The target is a carrier domain-containing protein from Gammaproteobacteria, possibly just one domain of it. The site combines helices and loops, with acidic side chains set around exposed hydrophobic ones.

Target sequence: MTILMKVSEIIRDVLDEELDITMGTSASDAEDWDSLANIQIIDAIEKEFDINLSIKDIDVLNKAGNVGATIDLIRYRMTS

The binder is a nanobody, numbered sequentially along its chain, and starts as: QVQLVESGGSLVQPGGSLRLSCAASGRTFDILIIGWFRQAPGKEREFVAAISWSGDTSNYADSAKGRFTLSRDNTKNTVYLQMNSLKPDDTAVYYCAALRRGSVRRRRGDYDYWGQGTQVTVSS

Folding the sequences together gives this model.
């Protein structure tokens, strides 16, 4: 499964929604993607990919705000 | 294992204020989110408010917005629910609940750990 496919499954499971996820998808595209759901998504990503996201990494994702940026960071931390 | 103990439930008059506490013990590093729920007689348990264990992020049900405030004591494993402008409709048993790290829970009421509850009664 691709990184996009795994991240998409995580987001759908946390939100309990059949949301179409693309590289451009952001938290603003779903009403149920509130700040606490976002914390769950990040936690699930760390577990799925066996990575650790720093406080700075998380702040960058919260500000940049799409799935594409999230995937880029996942790839970076997997190879670091 | 995480254990949650609620306290602070009391009888108060309409318009009054009350602060509930949720004390966590055990493996508290496993806690991701702490939530407050309530259940009135004959009704289903409903979400009130939740806060990240770090204390940085919170969310409130519409019925709680503007009247209730969550906080976390940095020196203790305790979350507080400050309830202001209390109404008779707020009468319920209030429960503290925790969502564990690594847990994917799709529904607000689907938390891993629950306290025993504390009774809040708002009556003239």
């Amino acid at each position: 499964m691709t990184i996009l496919m795994k991240v998409s499954e995580i987001i759908r499971d946390v939100l309990d929604e059949e949301l179409d996820i693309t590289m451009g998808t952001s938290a603003s595209d779903a009403e149920d993607w509130d700040s606490l759901a976002n914390i769950q998504i990040i936690d699930a990503i760390e577990k799925e990919f066996d990575i650790n996201l720093s406080i700075k990494d998380i702040d960058v994702l919260n500000k940049a705000g799409n799935v594409g940026a999230t995937i880029d960071l996942i790839r970076y931390r997997m190879t670091s | 294992q995480v254990q949650l103990v609620e306290s602070g439930g009391s009888l108060v008059q309409p318009g009054g204020s009350l602060r509930l506490s949720c004390a966590a013990s055990g493996r508290t590093f496993d806690i991701l989110i702490i939530g407050w729920f309530r259940q009135a007689p004959g009704k289903e348990r409903e979400f009130v408010a939740a806060i990240s264990w770090s204390g940085d992020t919170s969310n409130y049900a519409d019925s709680a917005k503007g009247r209730f405030t969550l906080s976390r004591d940095n020196t203790k494993n305790t979350v507080y629910l400050q309830m202001n402008s209390l109404k008779p409709d707020d009468t319920a048993v209030y429960y503290c609940a925790a969502l564990r790290r690594g847990s994917v829970r799709r529904r607000r009421g689907d938390y891993d750990y629950w306290g025993q509850g504390t009774q809040v009664t708002v009556s003239s």

At the outset, binder Leu32 in CDR1 lies against target Ile39, Gln40 and Asp43, while binder Ile33, Thr57 and Asn59 gather around target Leu36. Arginines in the binder's CDR3 loop reach toward the target's aspartates. All structures and binding changes here come from computation, not from laboratory measurement. Each design mutates the incumbent, the best design so far.

What does R108Y, in CDR3, do to the starting design?

Result: It is predicted to bind far more weakly. Binder Arg108 forms a salt bridge with target Asp34, whereas the tyrosine variant has no reliable pose. Losing the positive charge opposite this carboxylate is the likely cause.

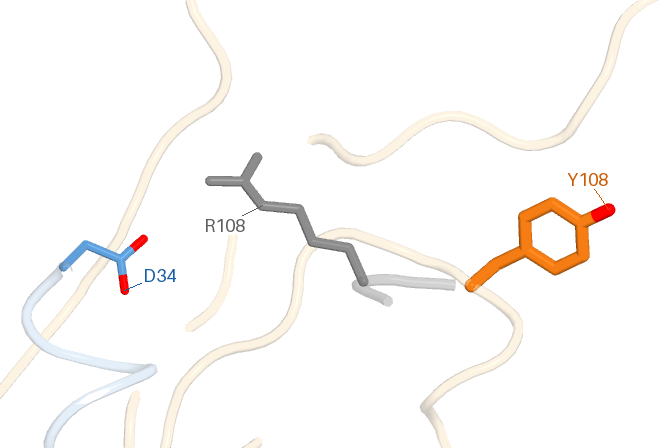
R108Y and target Asp34, with the old side chain gray, the new one orange and target residues blue. Dashes in these pictures mark polar contacts in a single prediction; the discussion ignores those that don't recur across predictions.

How does R105Y, in the same loop, fare?

Result: The calculation disfavors it. Binder Arg105 only grazes target Gln40, while the tyrosine hydrogen-bonds to target Asp34 and rests against it and Leu36. However, the pose shifts, and binder Gly102 loses its backbone hydrogen bond to target Asp43. The new contacts apparently do not pay for the rearrangement.

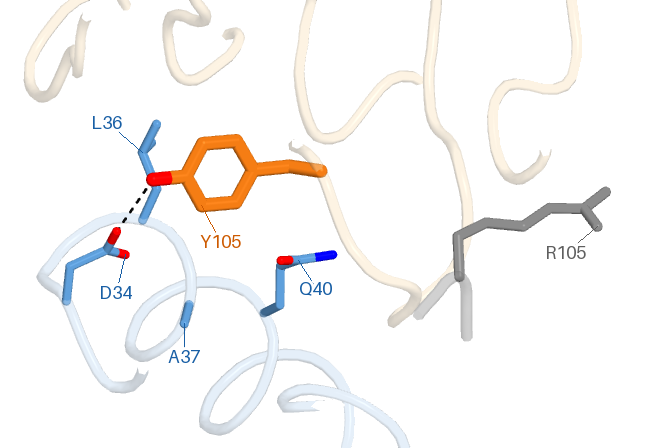
R105Y with target Asp34, Leu36, Ala37 and Gln40.

What about a smaller residue there, R105T?

Result: This is expected to hurt greatly. No dependable pose emerges, which the arginine's marginal contact with target Gln40 does not explain. Since both replacements remove a positive charge, Arg105 may contribute general attraction to the acidic site, or support the loop's shape.

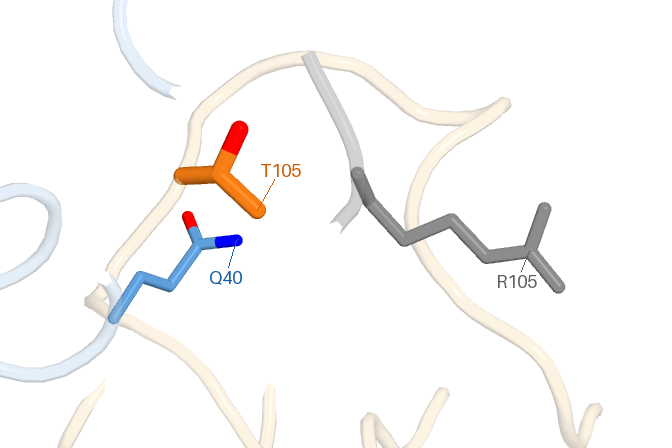
R105T with target Gln40.

Does L32V, in CDR1, change the prediction?

Result: Yes, the design is predicted to bind much worse. Binder Leu32 spans target Ile39, Gln40 and Asp43, but with valine the model cannot settle on a pose. Valine is shorter and branches nearer the backbone, so it probably cannot cover the same surface.

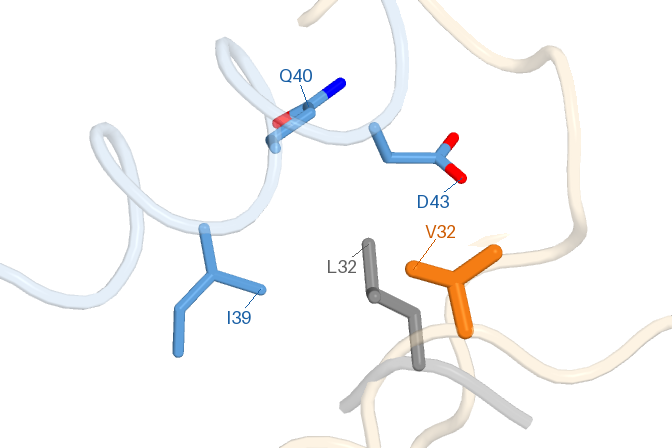
L32V with target Ile39, Gln40 and Asp43.

What follows from giving a CDR3 glycine a side chain with G102T?

Result: Weaker binding is predicted. Threonine keeps the backbone hydrogen bond to target Asp43 and adds packing against Lys47, while binder Asn59 and Arg108 gain hydrogen bonds to target Ser35 and Val14, respectively. These contacts do not explain the decline; the loop may need glycine's backbone freedom.

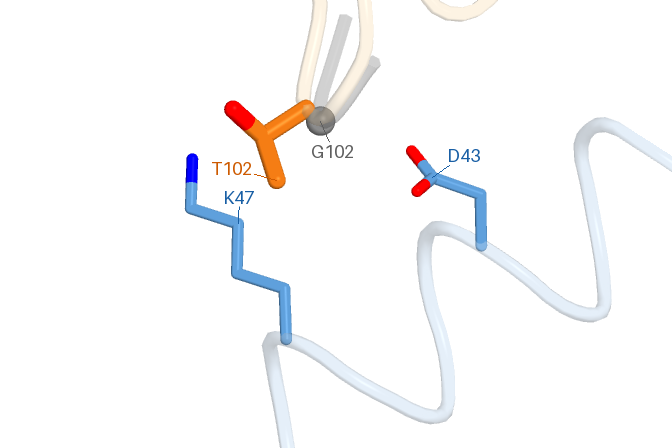
G102T with target Asp43 and Lys47.

How does a large aromatic residue do in CDR3, with R106W?

Result: It is expected to hurt. Binder Arg106 leans on target Asp13 and Val14. Tryptophan instead meets Ile10, Asp13 and Ala44, with a backbone hydrogen bond to Gln40. Meanwhile, binder Leu32 loses target Gln40 and binder Thr57 loses target Ile39, so the ring's packing seems to come at a cost elsewhere.

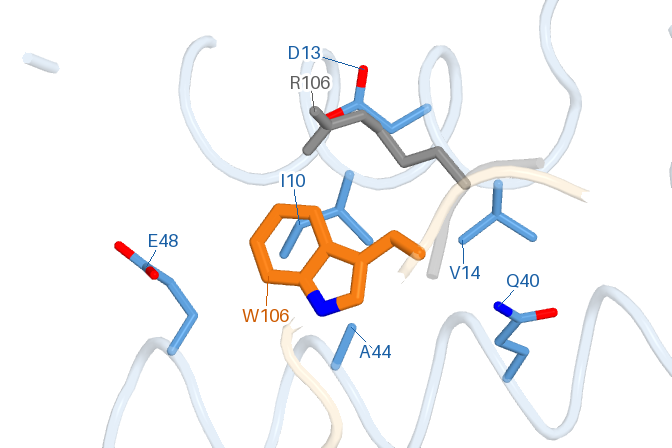
R106W with target Ile10, Asp13, Val14, Gln40 and Ala44.

Can glutamine stand in for a CDR3 arginine, as in R101Q?

Result: The calculation strongly disfavors the swap. Binder Arg101 makes a salt bridge with target Asp43, and the variant lacks a convincing pose. Glutamine can donate hydrogen bonds, but charge and reach appear to matter here.

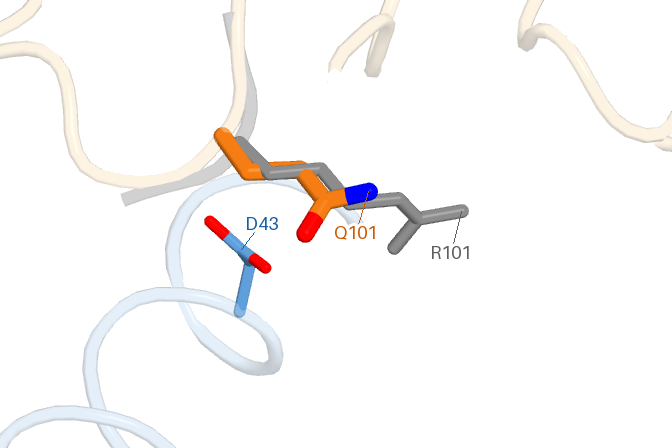
R101Q with target Asp43.

Where does R106I leave the design?

Result: Predicted binding is about unchanged, and the incumbent stays. Isoleucine keeps contact with target Asp13, gives up Val14 and makes a backbone hydrogen bond to Gln40. Binder Arg108 gains a hydrogen bond to the backbone of target Leu15, while binder Leu32 and Thr57 lose the same contacts as with tryptophan. Position 106 appears not to require a charge.

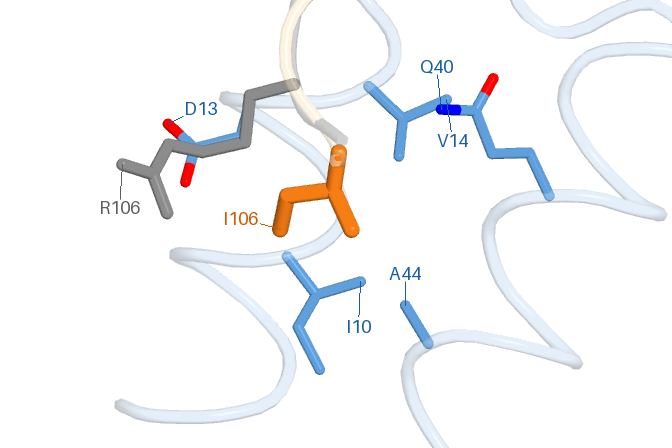
R106I with target Ile10, Asp13, Val14, Gln40 and Ala44.

What happens when S103R adds another arginine to CDR3?

Result: Much weaker binding is predicted. Binder Ser103 merely brushes target Gln40 and Asp43, yet with arginine no trustworthy pose remains. Positive charge is evidently not enough, and this part of the loop may need a small residue.

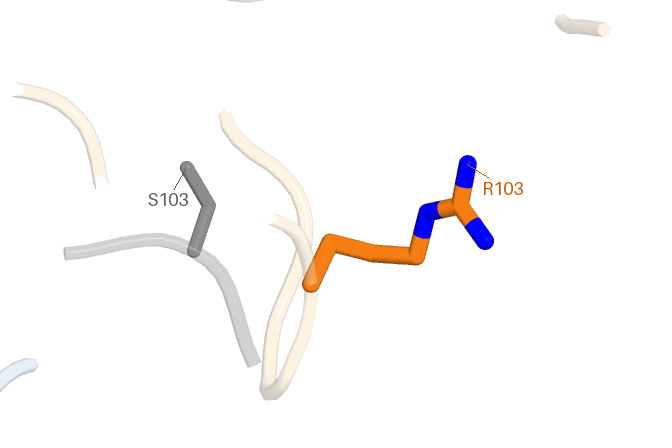
S103R, with no target residue close enough to be drawn.

How does R101N compare with the incumbent?

Result: It is predicted to bind far worse. Like glutamine, asparagine removes the charge that pairs with target Asp43, and the pose again becomes uncertain. This strengthens the case for the salt bridge.

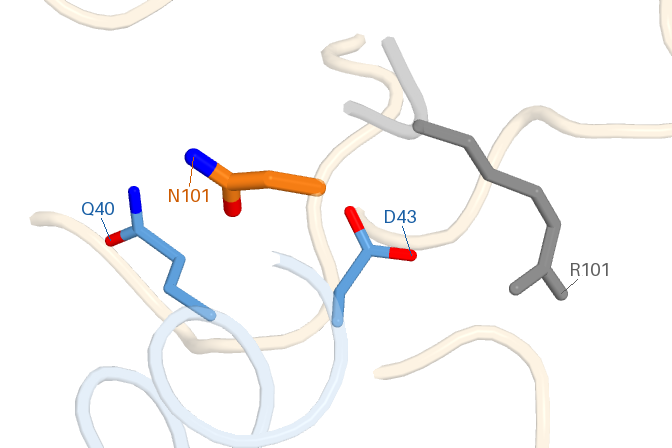
R101N with target Gln40 and Asp43.

What is the effect of F29S, in CDR1?

Result: The calculation favors it, and it becomes the incumbent. Neither phenylalanine nor serine touches the target consistently, so the effect is presumably indirect, perhaps through the shape of CDR1. Binder Arg106 gains packing on target Ile10, a salt bridge with Asp13 and a backbone hydrogen bond to Gln40. Binder Leu32, Thr57 and Asn59 lose packing on target Gln40, Ile39 and Leu36, respectively.

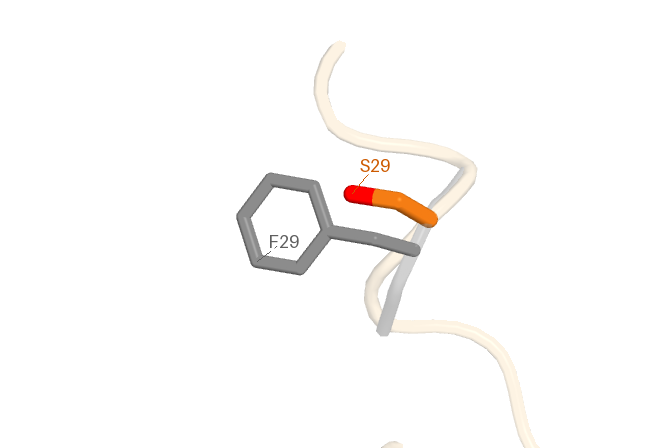
F29S, with no target residue close enough to be drawn.

With Ser29 in place, what does A50N do in CDR2?

Result: It is expected to hurt. Both alanine and asparagine make only glancing contact with target Leu36, so the contacts offer no explanation. A larger, polar group may fit poorly beside that hydrophobic side chain.

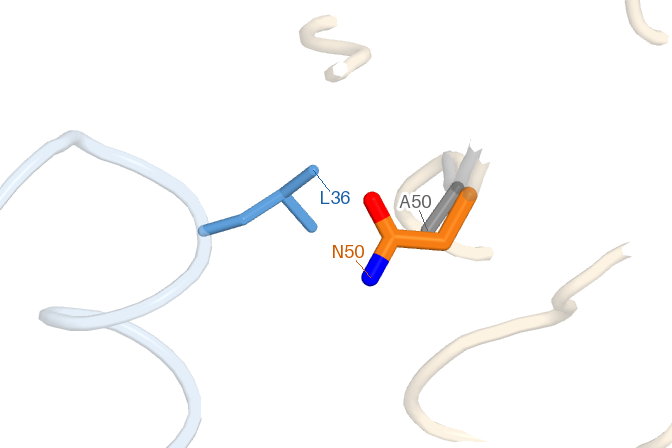
A50N with target Leu36.

How does the CDR1 mutation L32R fare?

Result: This design is strongly disfavored by the calculation. In the incumbent, binder Leu32 sits against target Ile39 and Asp43. Arginine could in principle pair with the aspartate, but no reliable pose results. Together with valine, this suggests that the position needs both leucine's shape and its nonpolar character.

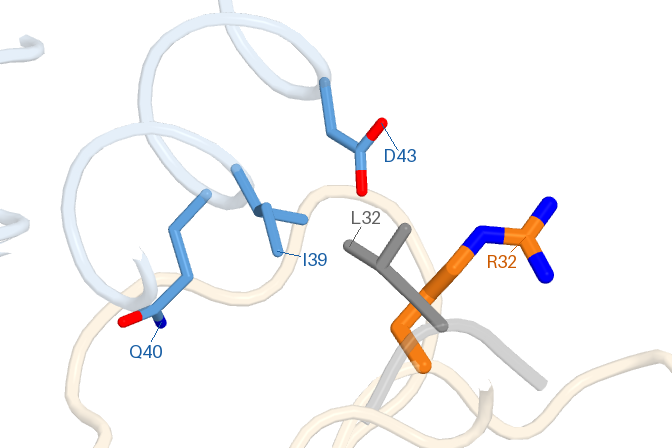
L32R with target Ile39, Gln40 and Asp43.

What does a short amide do at position 106, with R106N?

Result: The design is predicted to bind more tightly and becomes the incumbent, carrying Ser29 forward. Binder Arg106 has salt bridges with target Asp13 and Glu48, plus contacts with Ile10 and Gln40. Asparagine trades these for a hydrogen bond to the backbone of Val14 and packing on Asp16.

The pose shifts, and binder Arg101 forms its salt bridge with target Asp43. Binder Leu32 regains target Gln40 but leaves Ile39, binder Thr57 regains Ile39, and binder Leu99 leaves Gln40. A compact polar residue may seat the loop better than bulky or hydrophobic ones, although tryptophan and isoleucine were tried only with Phe29.

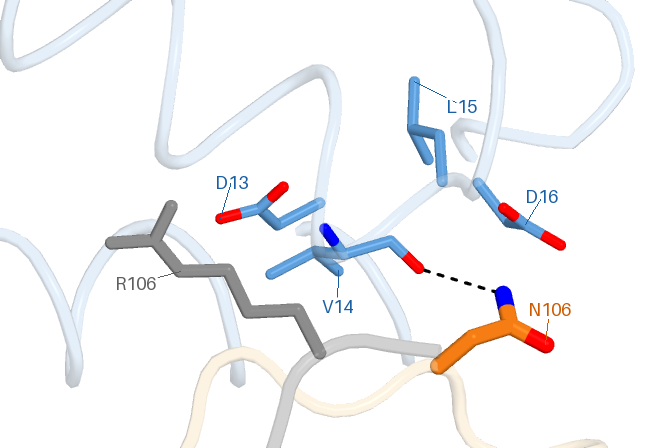
R106N with target Asp13, Val14, Leu15 and Asp16.

What comes of placing an acid in CDR3 with S103D?

Result: It is expected to hurt severely. Binder Ser103 now makes a backbone hydrogen bond to target Gln40, and aspartate keeps it, so that contact cannot account for the drop. Repulsion from the acidic site is plausible. Given the arginine result, the position seems to suit a small, neutral residue.

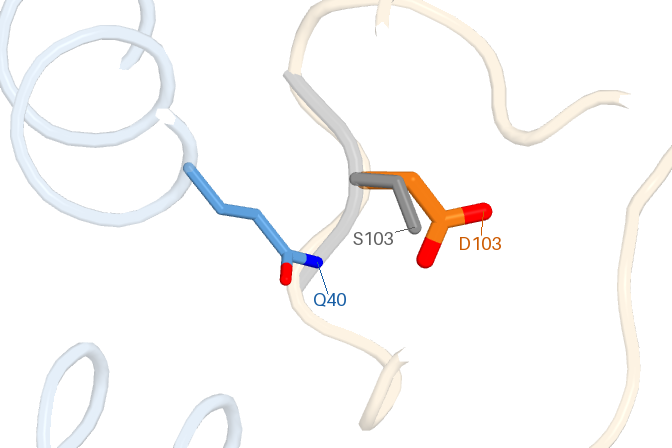
S103D with target Gln40.

How does R101N behave alongside Ser29 and Asn106?

Result: Predicted binding is again far weaker. The salt bridge with target Asp43 gives way to faint contact with Asp43 and Lys47, and binder Asn106 loses its hydrogen bond to target Val14. Added packing by binder Leu32 on target Ile39 and binder Asn59 on target Leu36 apparently cannot compensate.

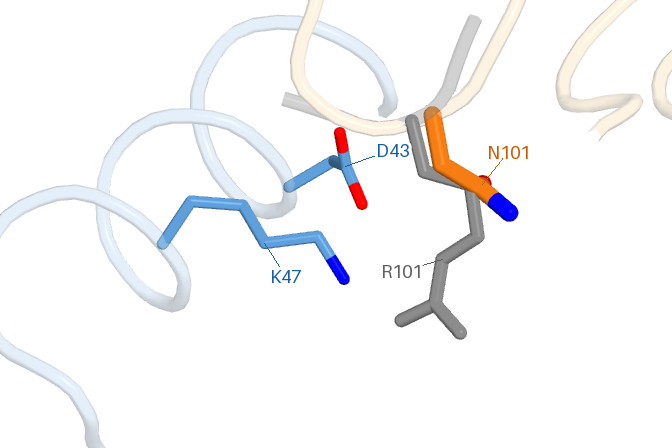
R101N with target Asp43 and Lys47.

The best design overall combines F29S and R106N. It has a confidently modelled interface and is predicted to bind far better than the starting nanobody.

Final sequence: QVQLVESGGSLVQPGGSLRLSCAASGRTSDILIIGWFRQAPGKEREFVAAISWSGDTSNYADSAKGRFTLSRDNTKNTVYLQMNSLKPDDTAVYYCAALRRGSVRNRRGDYDYWGQGTQVTVSS

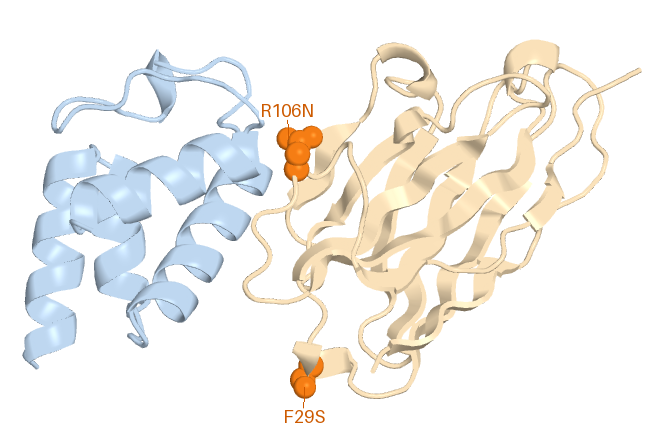
The final complex, with the target pale blue, the binder pale orange and the side chains that differ from the start as orange spheres.

For this target, the predictions favor positive charge placed opposite particular aspartates. Binder Arg101 pairs with target Asp43. Target Asp34 pairs with binder Arg108 at the start and with Arg107 in the final model, where it also hydrogen-bonds to binder Asn59. Binder Leu32 supplies nonpolar packing against target Gln40 and Asp43. Though never mutated, binder Ile33 and Thr57 cover target Leu36, and binder Val104 covers target Ile10, Asp13 and Val14.

The CDR3 backbone matters too, hydrogen-bonding to target Asp43 through binder Gly102 and to target Gln40 through binder Ser103 and Arg105. The calculation favors glycine at 102, a small neutral residue at 103, asparagine at 106 to reach the target's backbone, and serine over phenylalanine at 29. It disfavors neutral replacements for the arginines at 101, 105 and 108, either charge at 103, a shorter or charged residue at 32, asparagine at 50 and a bulky ring at 106.